# Changing a nanobody's side chains against Ycf40

The target is the bacterial Ycf40 protein: MVETVRVNGEERTFAPGTTVSAMLAQLALEPRLLVIERNGDILHRQDWEQTTVAPGDRFEIVTVVGGG

The starting nanobody, numbered sequentially along its chain, is: DVQLVESGGGLVQPGGSLRLSCAASGFISSIKLMGWFRQAPGKEREFIGAINTDDGTLYYAISERGRFTISRDNSKNTLYLQMNSLRPEDTAVYYCAATPRSSRPGFGVRSFDYWGQGTLVTVSS

Structure prediction before any mutation:
């Protein structure tokens, strides 16, 4: 079985139980400069290791550059 | 009471570059983020990136790393999208969008209240 989610508008599949942290690693993304929105709400960094992806999830993953 | 007008779309060959512009008018002091989305045929509108109008912080979708650059000219209230190394899959209608200071934080379509009408970019040989 796989969990089908959308990441920045593209379908991706992950094994059941994949955490958001593991998803980032599988996408080869450096977590240091990322902000993640899950299903319309900001998913705070402290929750990434404890949050598993679910079927139908929608992620917007962005890189922060500059001052903020 | 914010109006956004995009320009600069057109036909370009693969490997080429285009710069899109978005002129903002009206109550622009109310805006926190200005940004770009695109919608390819048959696909959902997707976030490209945005700039915080107060401090200049840039946000880029992970899919657009390295080829697209966002900048803003405060004196003209104009947002730019510089697109380099264009590919056929970049063909889409490109939208300028803005989030008021009162909106919830976010980068999805629902987080943006003001939208332009879009400018078509076609990348084809």
């Amino acid at each position: 079985m796989v969990e089908t989610v959308r990441v920045n508008g593209e379908e991706r599949t992950f094994a059941p139980g994949t955490t958001v942290s593991a998803m980032l690693a599988q996408l080869a993304l450096e977590p240091r400069l990322l902000v993640i929105e899950r299903n319309g709400d900001i998913l705070h960094r402290q929750d990434w290791e404890q949050t598993t992806v679910a079927p139908g999830d929608r992620f917007e993953i962005v890189t922060v550059v500059g001052g903020g | 009471d914010v109006q956004l007008v995009e320009s600069g779309g057109g036909l370009v060959q693969p490997g080429g570059s285009l710069r899109l512009s978005c002129a903002a008018s009206g109550f622009i002091s109310s805006i926190k983020l200005m940004g770009w989305f695109r919608q390819a045929p048959g696909k959902e509108r997707e976030f490209i990136g945005a700039i915080n109008t107060d401090d200049g912080t840039l946000y880029y979708a992970i899919s657009e790393r390295g080829r697209f650059t966002i900048s803003r000219d405060n004196s003209k209230n104009t947002l730019y999208l510089q697109m380099n190394s264009l590919r056929p899959e970049d063909t889409a209608v490109y939208y300028c969008a803005a989030t008021p200071r009162s909106s919830r934080p976010g980068f999805g379509v629902r987080s943006f209240d003001y939208w332009g009408q879009g400018t078509l970019v076609t990348v084809s040989s």

Every structure here, and every verdict on whether a change helps, harms or preserves binding, is computed rather than measured.

## Phe107→Arg

What happens when arginine replaces this phenylalanine in the binder's CDR3 loop?

Prediction: The variant ranks far below the starting design, which remains the parent, the design each step builds on. Phe107 rests against the target's Val35 and Val62, and its backbone hydrogen-bonds to target Glu37. Arginine yields no reliable model of the complex, plausibly because a charged group suits those valines poorly.

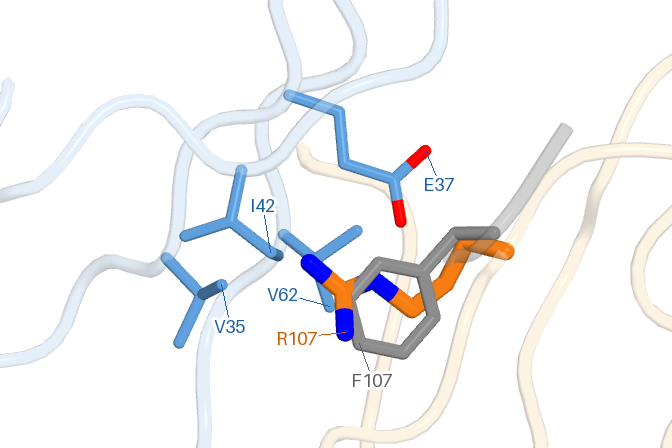
Phe107→Arg beside target Val35, Glu37, Ile42 and Val62, with the old side chain gray, the new one orange and the target's residues blue. In every panel, a dashed line is a polar contact in that particular model; the text goes by what most predictions agree on, which may be fewer bonds.

## Tyr59→Asn

Can asparagine stand in for tyrosine in CDR2?

Prediction: Expected affinity drops sharply, and the parent stays. Tyr59 lies against the target's Val62 and Val64, whereas the variant cannot be placed with confidence. A short, polar side chain is probably a poor cover for this hydrophobic strand.

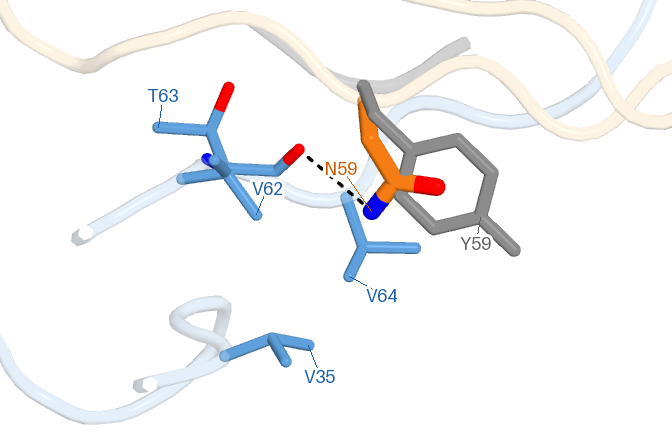
Tyr59→Asn with target Val35, Val62, Thr63 and Val64.

## Pro105→Gly

How does flexible glycine compare with rigid proline in CDR3?

Prediction: The two rank about equally, so proline stays. Pro105 grazes target Glu37 and Ile42, and glycine only brushes Gly40 and Ile42. Elsewhere, binder Arg104 loses its salt bridge to target Asp41 while binder Ile62 gains packing against target Val62, shifts that may offset each other.

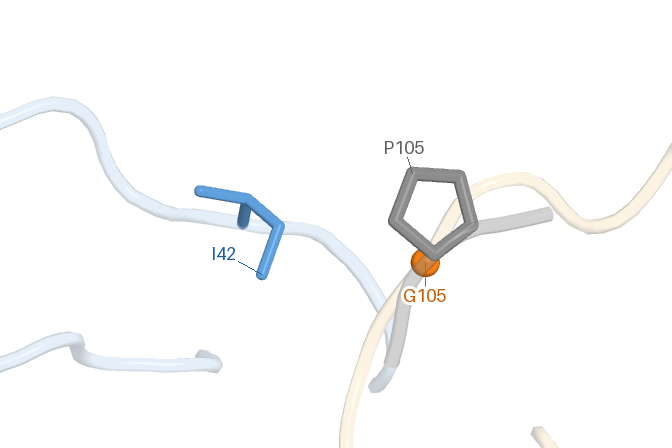
Pro105→Gly next to target Ile42.

## Pro105→Arg/Phe107→Tyr/Ser111→Asp

What if CDR3 takes on two charges and a tyrosine together?

Prediction: This is a far poorer predicted binder, and it is dropped. In the parent, Phe107 covers target Val35 and Val62, while Pro105 and Ser111 sit at the fringe of the interface. The variant has no dependable binding geometry, and this step cannot assign the loss to any one change.

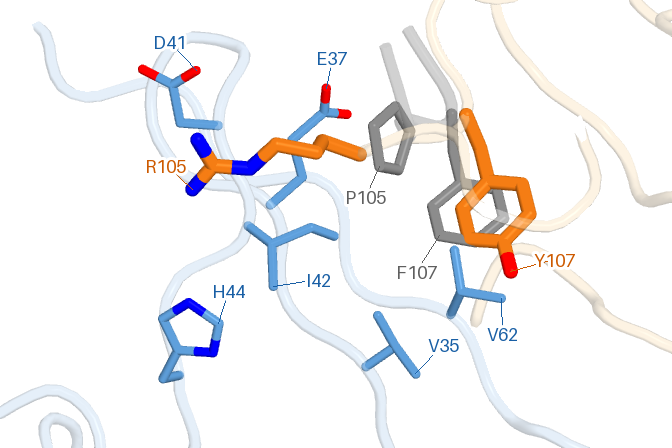
Phe107→Tyr and Pro105→Arg with target Val35, Glu37, Asp41, Ile42, His44 and Val62.

## Thr57→Val

Does trading a hydroxyl for a methyl group matter at this CDR2 position?

Prediction: Modelled affinity is essentially unchanged, and the parent is kept. Both side chains merely skim the target's C-terminal stretch around Val64, Val65 and Gly67, so the extra hydrophobicity probably has little to work on.

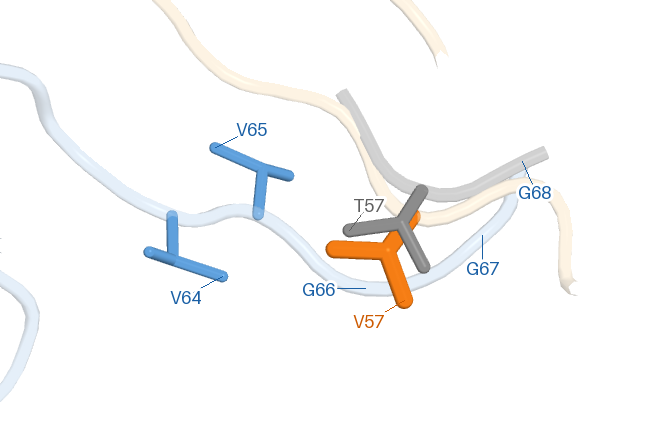
Thr57→Val along target Val64, Val65, Gly66, Gly67 and Gly68.

## Thr57→Ala/Leu58→Met/Pro105→Gln

What comes of pairing two CDR2 changes with a glutamine in CDR3?

Prediction: The variant scores about level with the parent and is not adopted. Met58 preserves both Leu58's packing and its backbone hydrogen bond with target Val65. Binder positions 57 and 105 remain peripheral. A new salt bridge from binder Glu44 to target Arg6 brings no evident net gain.

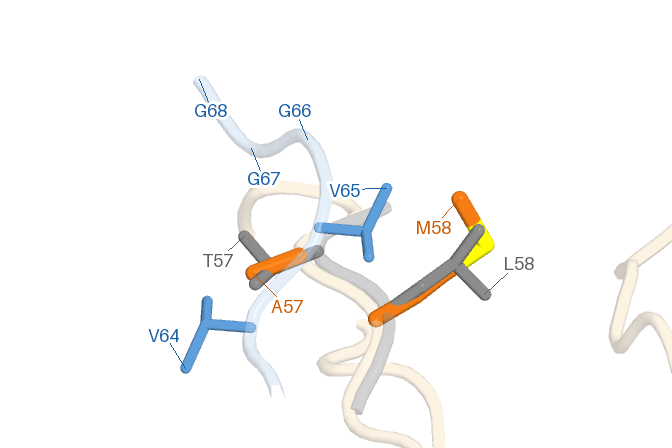
Leu58→Met and Thr57→Ala along target Val64 through Gly68.

## Tyr59→Trp

How does a larger aromatic ring fare in CDR2?

Prediction: Tryptophan is expected to reduce affinity, so tyrosine stays. Tyr59 spans target Val62 and Val64, but Trp59 keeps only Val64. The bulkier ring may fit less comfortably along this strand.

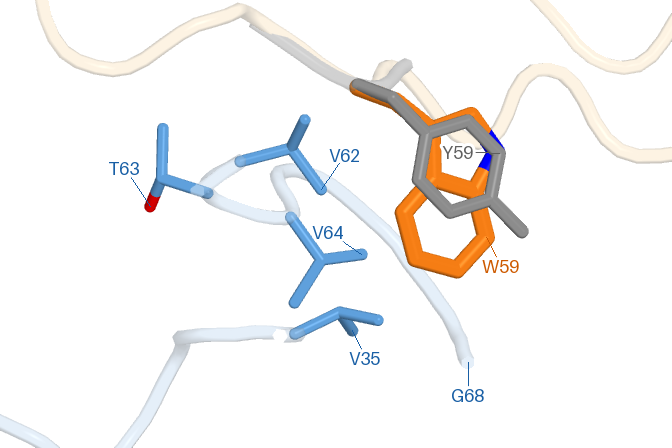
Tyr59→Trp with target Val35, Val62, Thr63, Val64 and Gly68.

## Tyr59→Met

What about a flexible, nonaromatic side chain at the same position?

Prediction: Methionine ranks on a par with tyrosine, which is retained. Like tryptophan, it holds target Val64 and lets go of Val62, so that lost contact alone cannot explain tryptophan's result. Here binder Ile62 picks up target Val62, which may compensate, and methionine's flexibility may ease the fit.

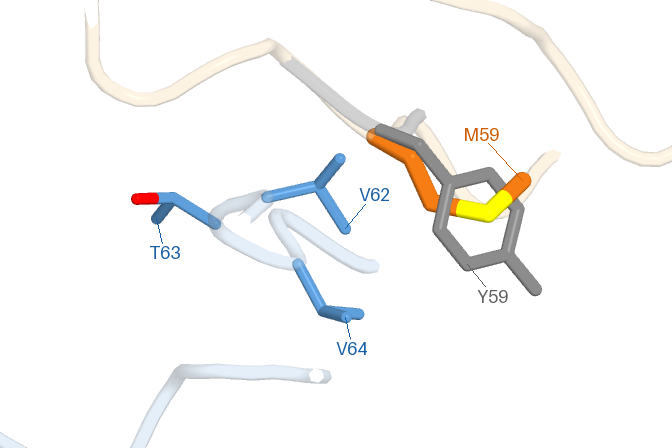
Tyr59→Met beside target Val62, Thr63 and Val64.

## Thr57→Tyr/Phe107→Trp/Gly108→His

What happens when three positions across CDR2 and CDR3 grow at once?

Prediction: The design scores far below the parent and is set aside. The parent's backbone at Phe107 and Gly108 hydrogen-bonds to target Glu37, while Thr57 hardly meets the target. Crowding near Glu37 is possible, but the variant gives no trustworthy complex in which to check.

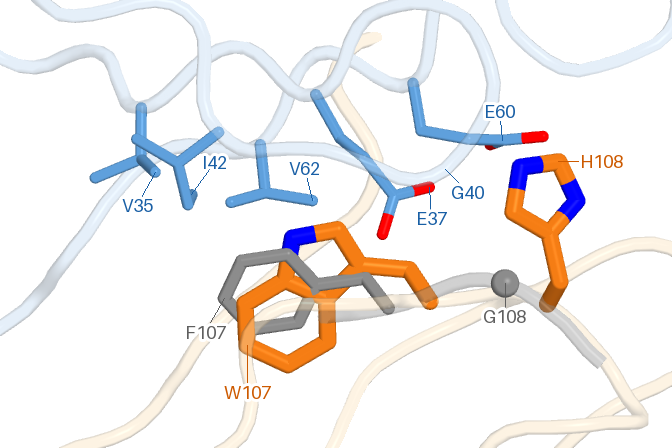
Phe107→Trp and Gly108→His with target Val35, Glu37, Gly40, Ile42, Glu60 and Val62.

## Pro105→Leu

How does leucine do in place of the CDR3 proline?

Prediction: It makes a better predicted binder, which becomes the new parent. Where proline only grazes target Glu37 and Ile42, leucine settles against Ile42. Its branched hydrocarbon side chain probably buries surface that glycine and glutamine leave largely uncovered.

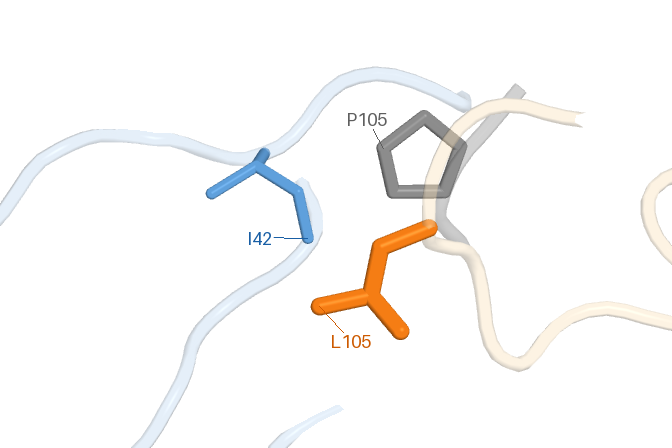
Pro105→Leu next to target Ile42.

## Phe107→Tyr

With Leu105 in place, what does a hydroxyl on the nearby CDR3 ring do?

Prediction: Computed affinity is lower, so phenylalanine stays. Tyrosine keeps the contacts with target Val35, Val62 and Glu37 and adds Ile42, and binder Ser111 gains a hydrogen bond to Glu37. These contacts do not explain the decline, though partly burying a hydroxyl may carry a cost.

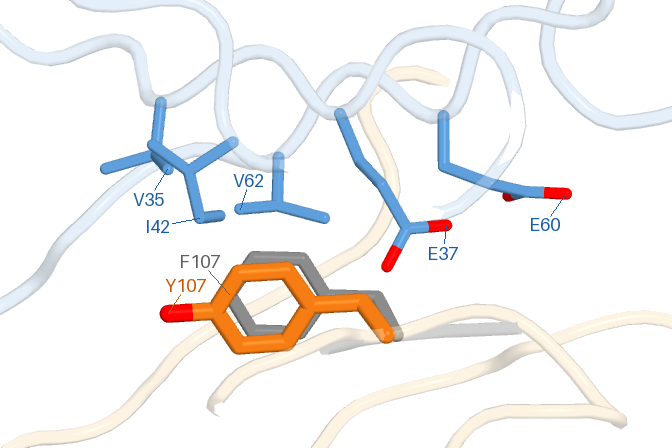
Phe107→Tyr among target Val35, Glu37, Ile42, Glu60 and Val62.

## Leu58→Tyr

Does an aromatic ring at this CDR2 position make a difference?

Prediction: The ranking hardly moves, and leucine is kept. Tyr58 gives up leucine's packing against target Val65 but retains the hydrogen bond between their backbones. That suggests the main chain matters more here than the side chain.

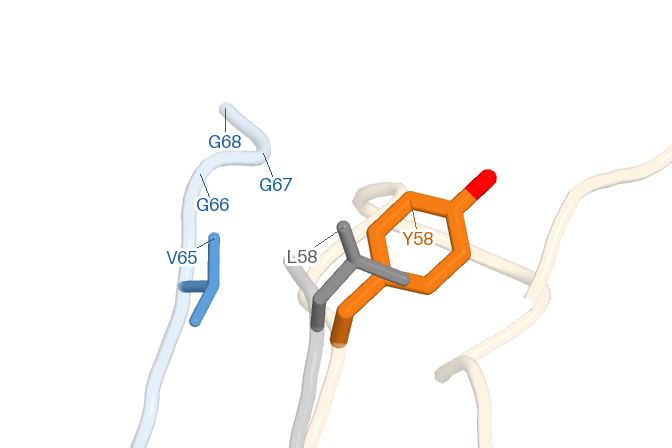
Leu58→Tyr beside target Val65, Gly66, Gly67 and Gly68.

## Leu105→Ile/Gly106→Pro/Gly108→Asp

What if CDR3 exchanges both glycines and takes isoleucine for leucine?

Prediction: A large loss of affinity is expected, and the parent stands. Ile105 still leans on target Ile42, but Pro106 loses glycine's light touch on target Glu37, and Asp108 puts a negative charge near that glutamate in place of a hydrogen bond.

Binder Phe107 now presses against target Glu37 and Glu60 but loses its backbone bond to Glu37. The binder's Arg104 salt bridge and Leu58 packing also disappear. Charge repulsion is a plausible contributor, as is a loop stiffened by proline, but neither is tested alone.

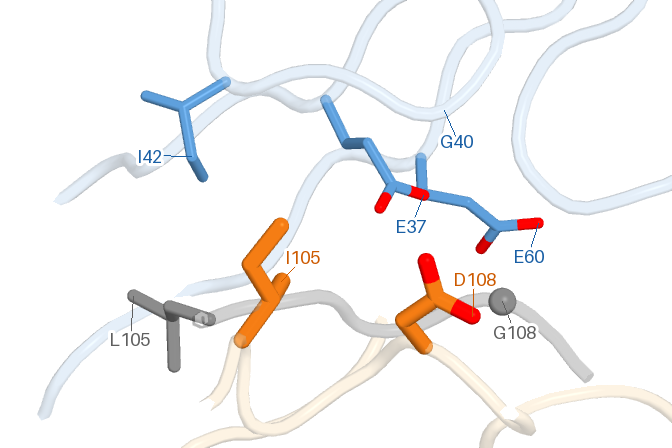
Leu105→Ile and Gly108→Asp with target Glu37, Gly40, Ile42 and Glu60.

## Gly108→Ser

How does a small, neutral side chain behave at CDR3 position 108?

Prediction: Serine is expected to enhance affinity and is carried forward. Glycine bonds to target Glu37 through its backbone, whereas serine offers a side-chain hydrogen bond. A hydroxyl is a natural partner for a carboxylate, and serine's small size probably helps it fit.

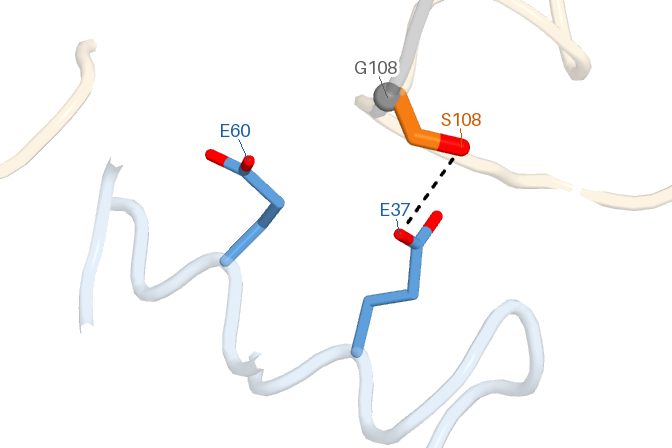
Gly108→Ser near target Glu37 and Glu60.

## Thr99→Leu/Arg110→Gln/Phe112→Tyr

What do changes toward the two ends of CDR3 bring?

Prediction: The variant ranks higher, and all three changes join the parent. Positions 99 and 112 make no lasting contact with the target before or after. Gln110 just reaches target Gly40, where arginine has no persistent partner. The contacts leave the gain unexplained; the changes may together support the loop's shape.

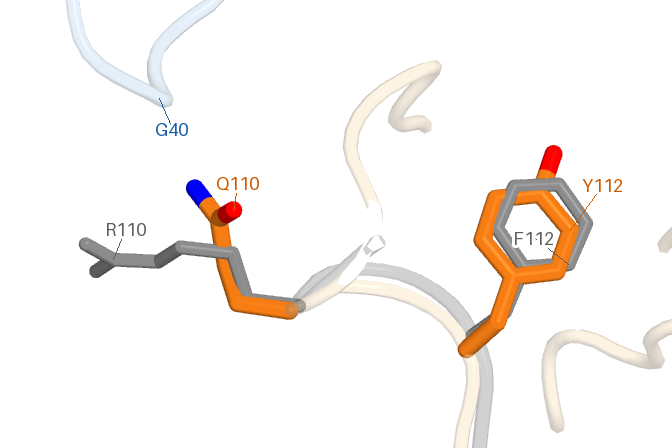
Arg110→Gln and Phe112→Tyr with target Gly40.

## Phe107→Tyr alongside Ser108

Does tyrosine behave differently now that more of CDR3 has changed?

Prediction: It again scores below phenylalanine and is not kept. Tyr107 adds target Ile42 to the existing contacts with Val35, Val62 and Glu37, while binder Ile62 loses its packing against target Val62. That loss is absent from the earlier tyrosine step, so a cost from the hydroxyl itself is the more consistent guess.

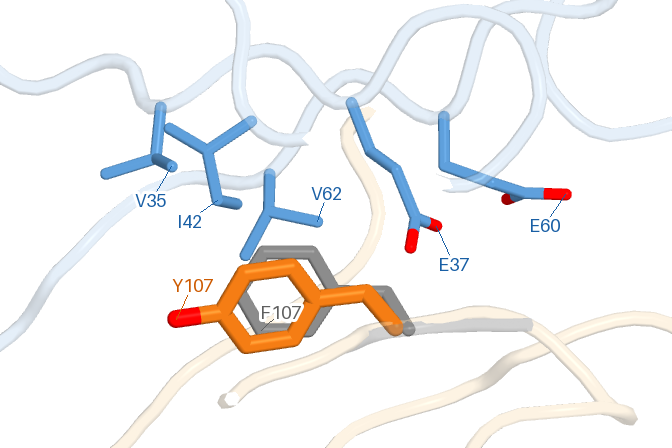
Phe107→Tyr with target Val35, Glu37, Ile42, Glu60 and Val62.

## Phe107→Met

Can methionine take over from the ring at this CDR3 position?

Prediction: The result is a poorer predicted binder, so Phe107 remains. Methionine preserves the contacts with target Val35, Val62 and Glu37 and also reaches Ile42 and Glu60. The wider reach does not account for the result; perhaps a rigid, flat ring matches this surface better.

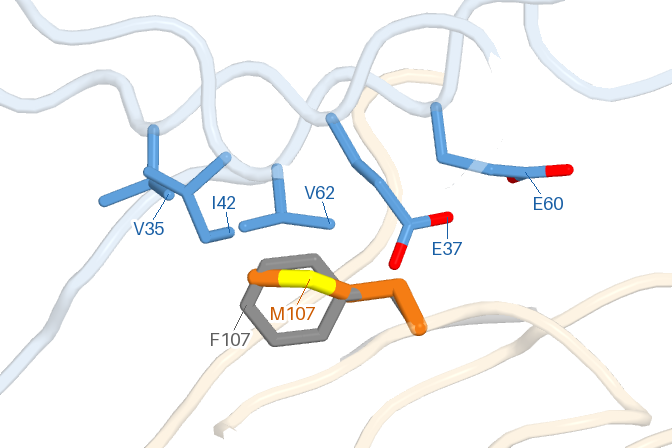
Phe107→Met among target Val35, Glu37, Ile42, Glu60 and Val62.

## The final design

The best design carries Thr99→Leu/Pro105→Leu/Gly108→Ser/Arg110→Gln/Phe112→Tyr, all in CDR3. It ranks far above the starting nanobody, and its interface is predicted with confidence.

Its sequence is: DVQLVESGGGLVQPGGSLRLSCAASGFISSIKLMGWFRQAPGKEREFIGAINTDDGTLYYAISERGRFTISRDNSKNTLYLQMNSLRPEDTAVYYCAALPRSSRLGFSVQSYDYWGQGTLVTVSS

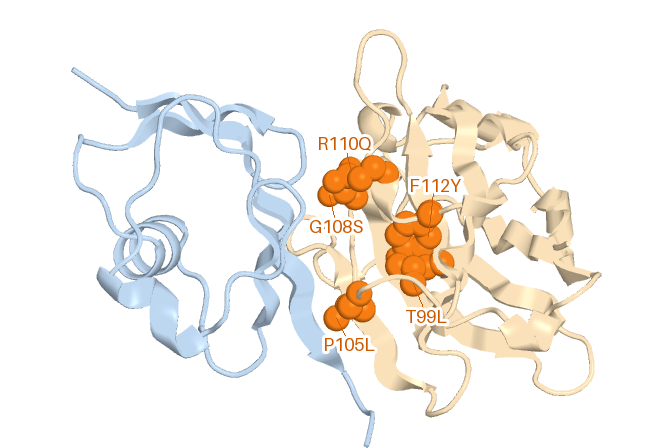
The whole final complex, with the target pale blue, the binder pale orange and side chains that differ from the start as orange spheres.

## What Ycf40 wants from a binder

The predictions favor a binder that pairs with the target's strand from Ile61 to Val65 and covers its hydrophobic side chains. Binder Leu58, Tyr60 and Ile62 make backbone hydrogen bonds with target Val65, Thr63 and Ile61, respectively. Binder Phe47, Tyr59, Ile62 and Phe107 gather around target Val62. Salt bridges join binder Glu44 to target Arg58 and binder Arg104 to target Asp41, though no step changes those residues.

Among the side chains tried, the models prefer phenylalanine at binder position 107 and tyrosine or methionine at 59. They favor leucine at 105, against target Ile42, and a small hydrogen-bond donor, serine, at 108, facing target Glu37. Binder Leu99, Gln110 and Tyr112 are favored as a group, while positions 57 and 58 accept some variation.

The predictions argue against asparagine or tryptophan at 59 and against arginine, tyrosine or methionine at 107, even when a replacement touches more of the target. Acidic or bulky residues at 108 also look risky, although that warning rests only on combined changes.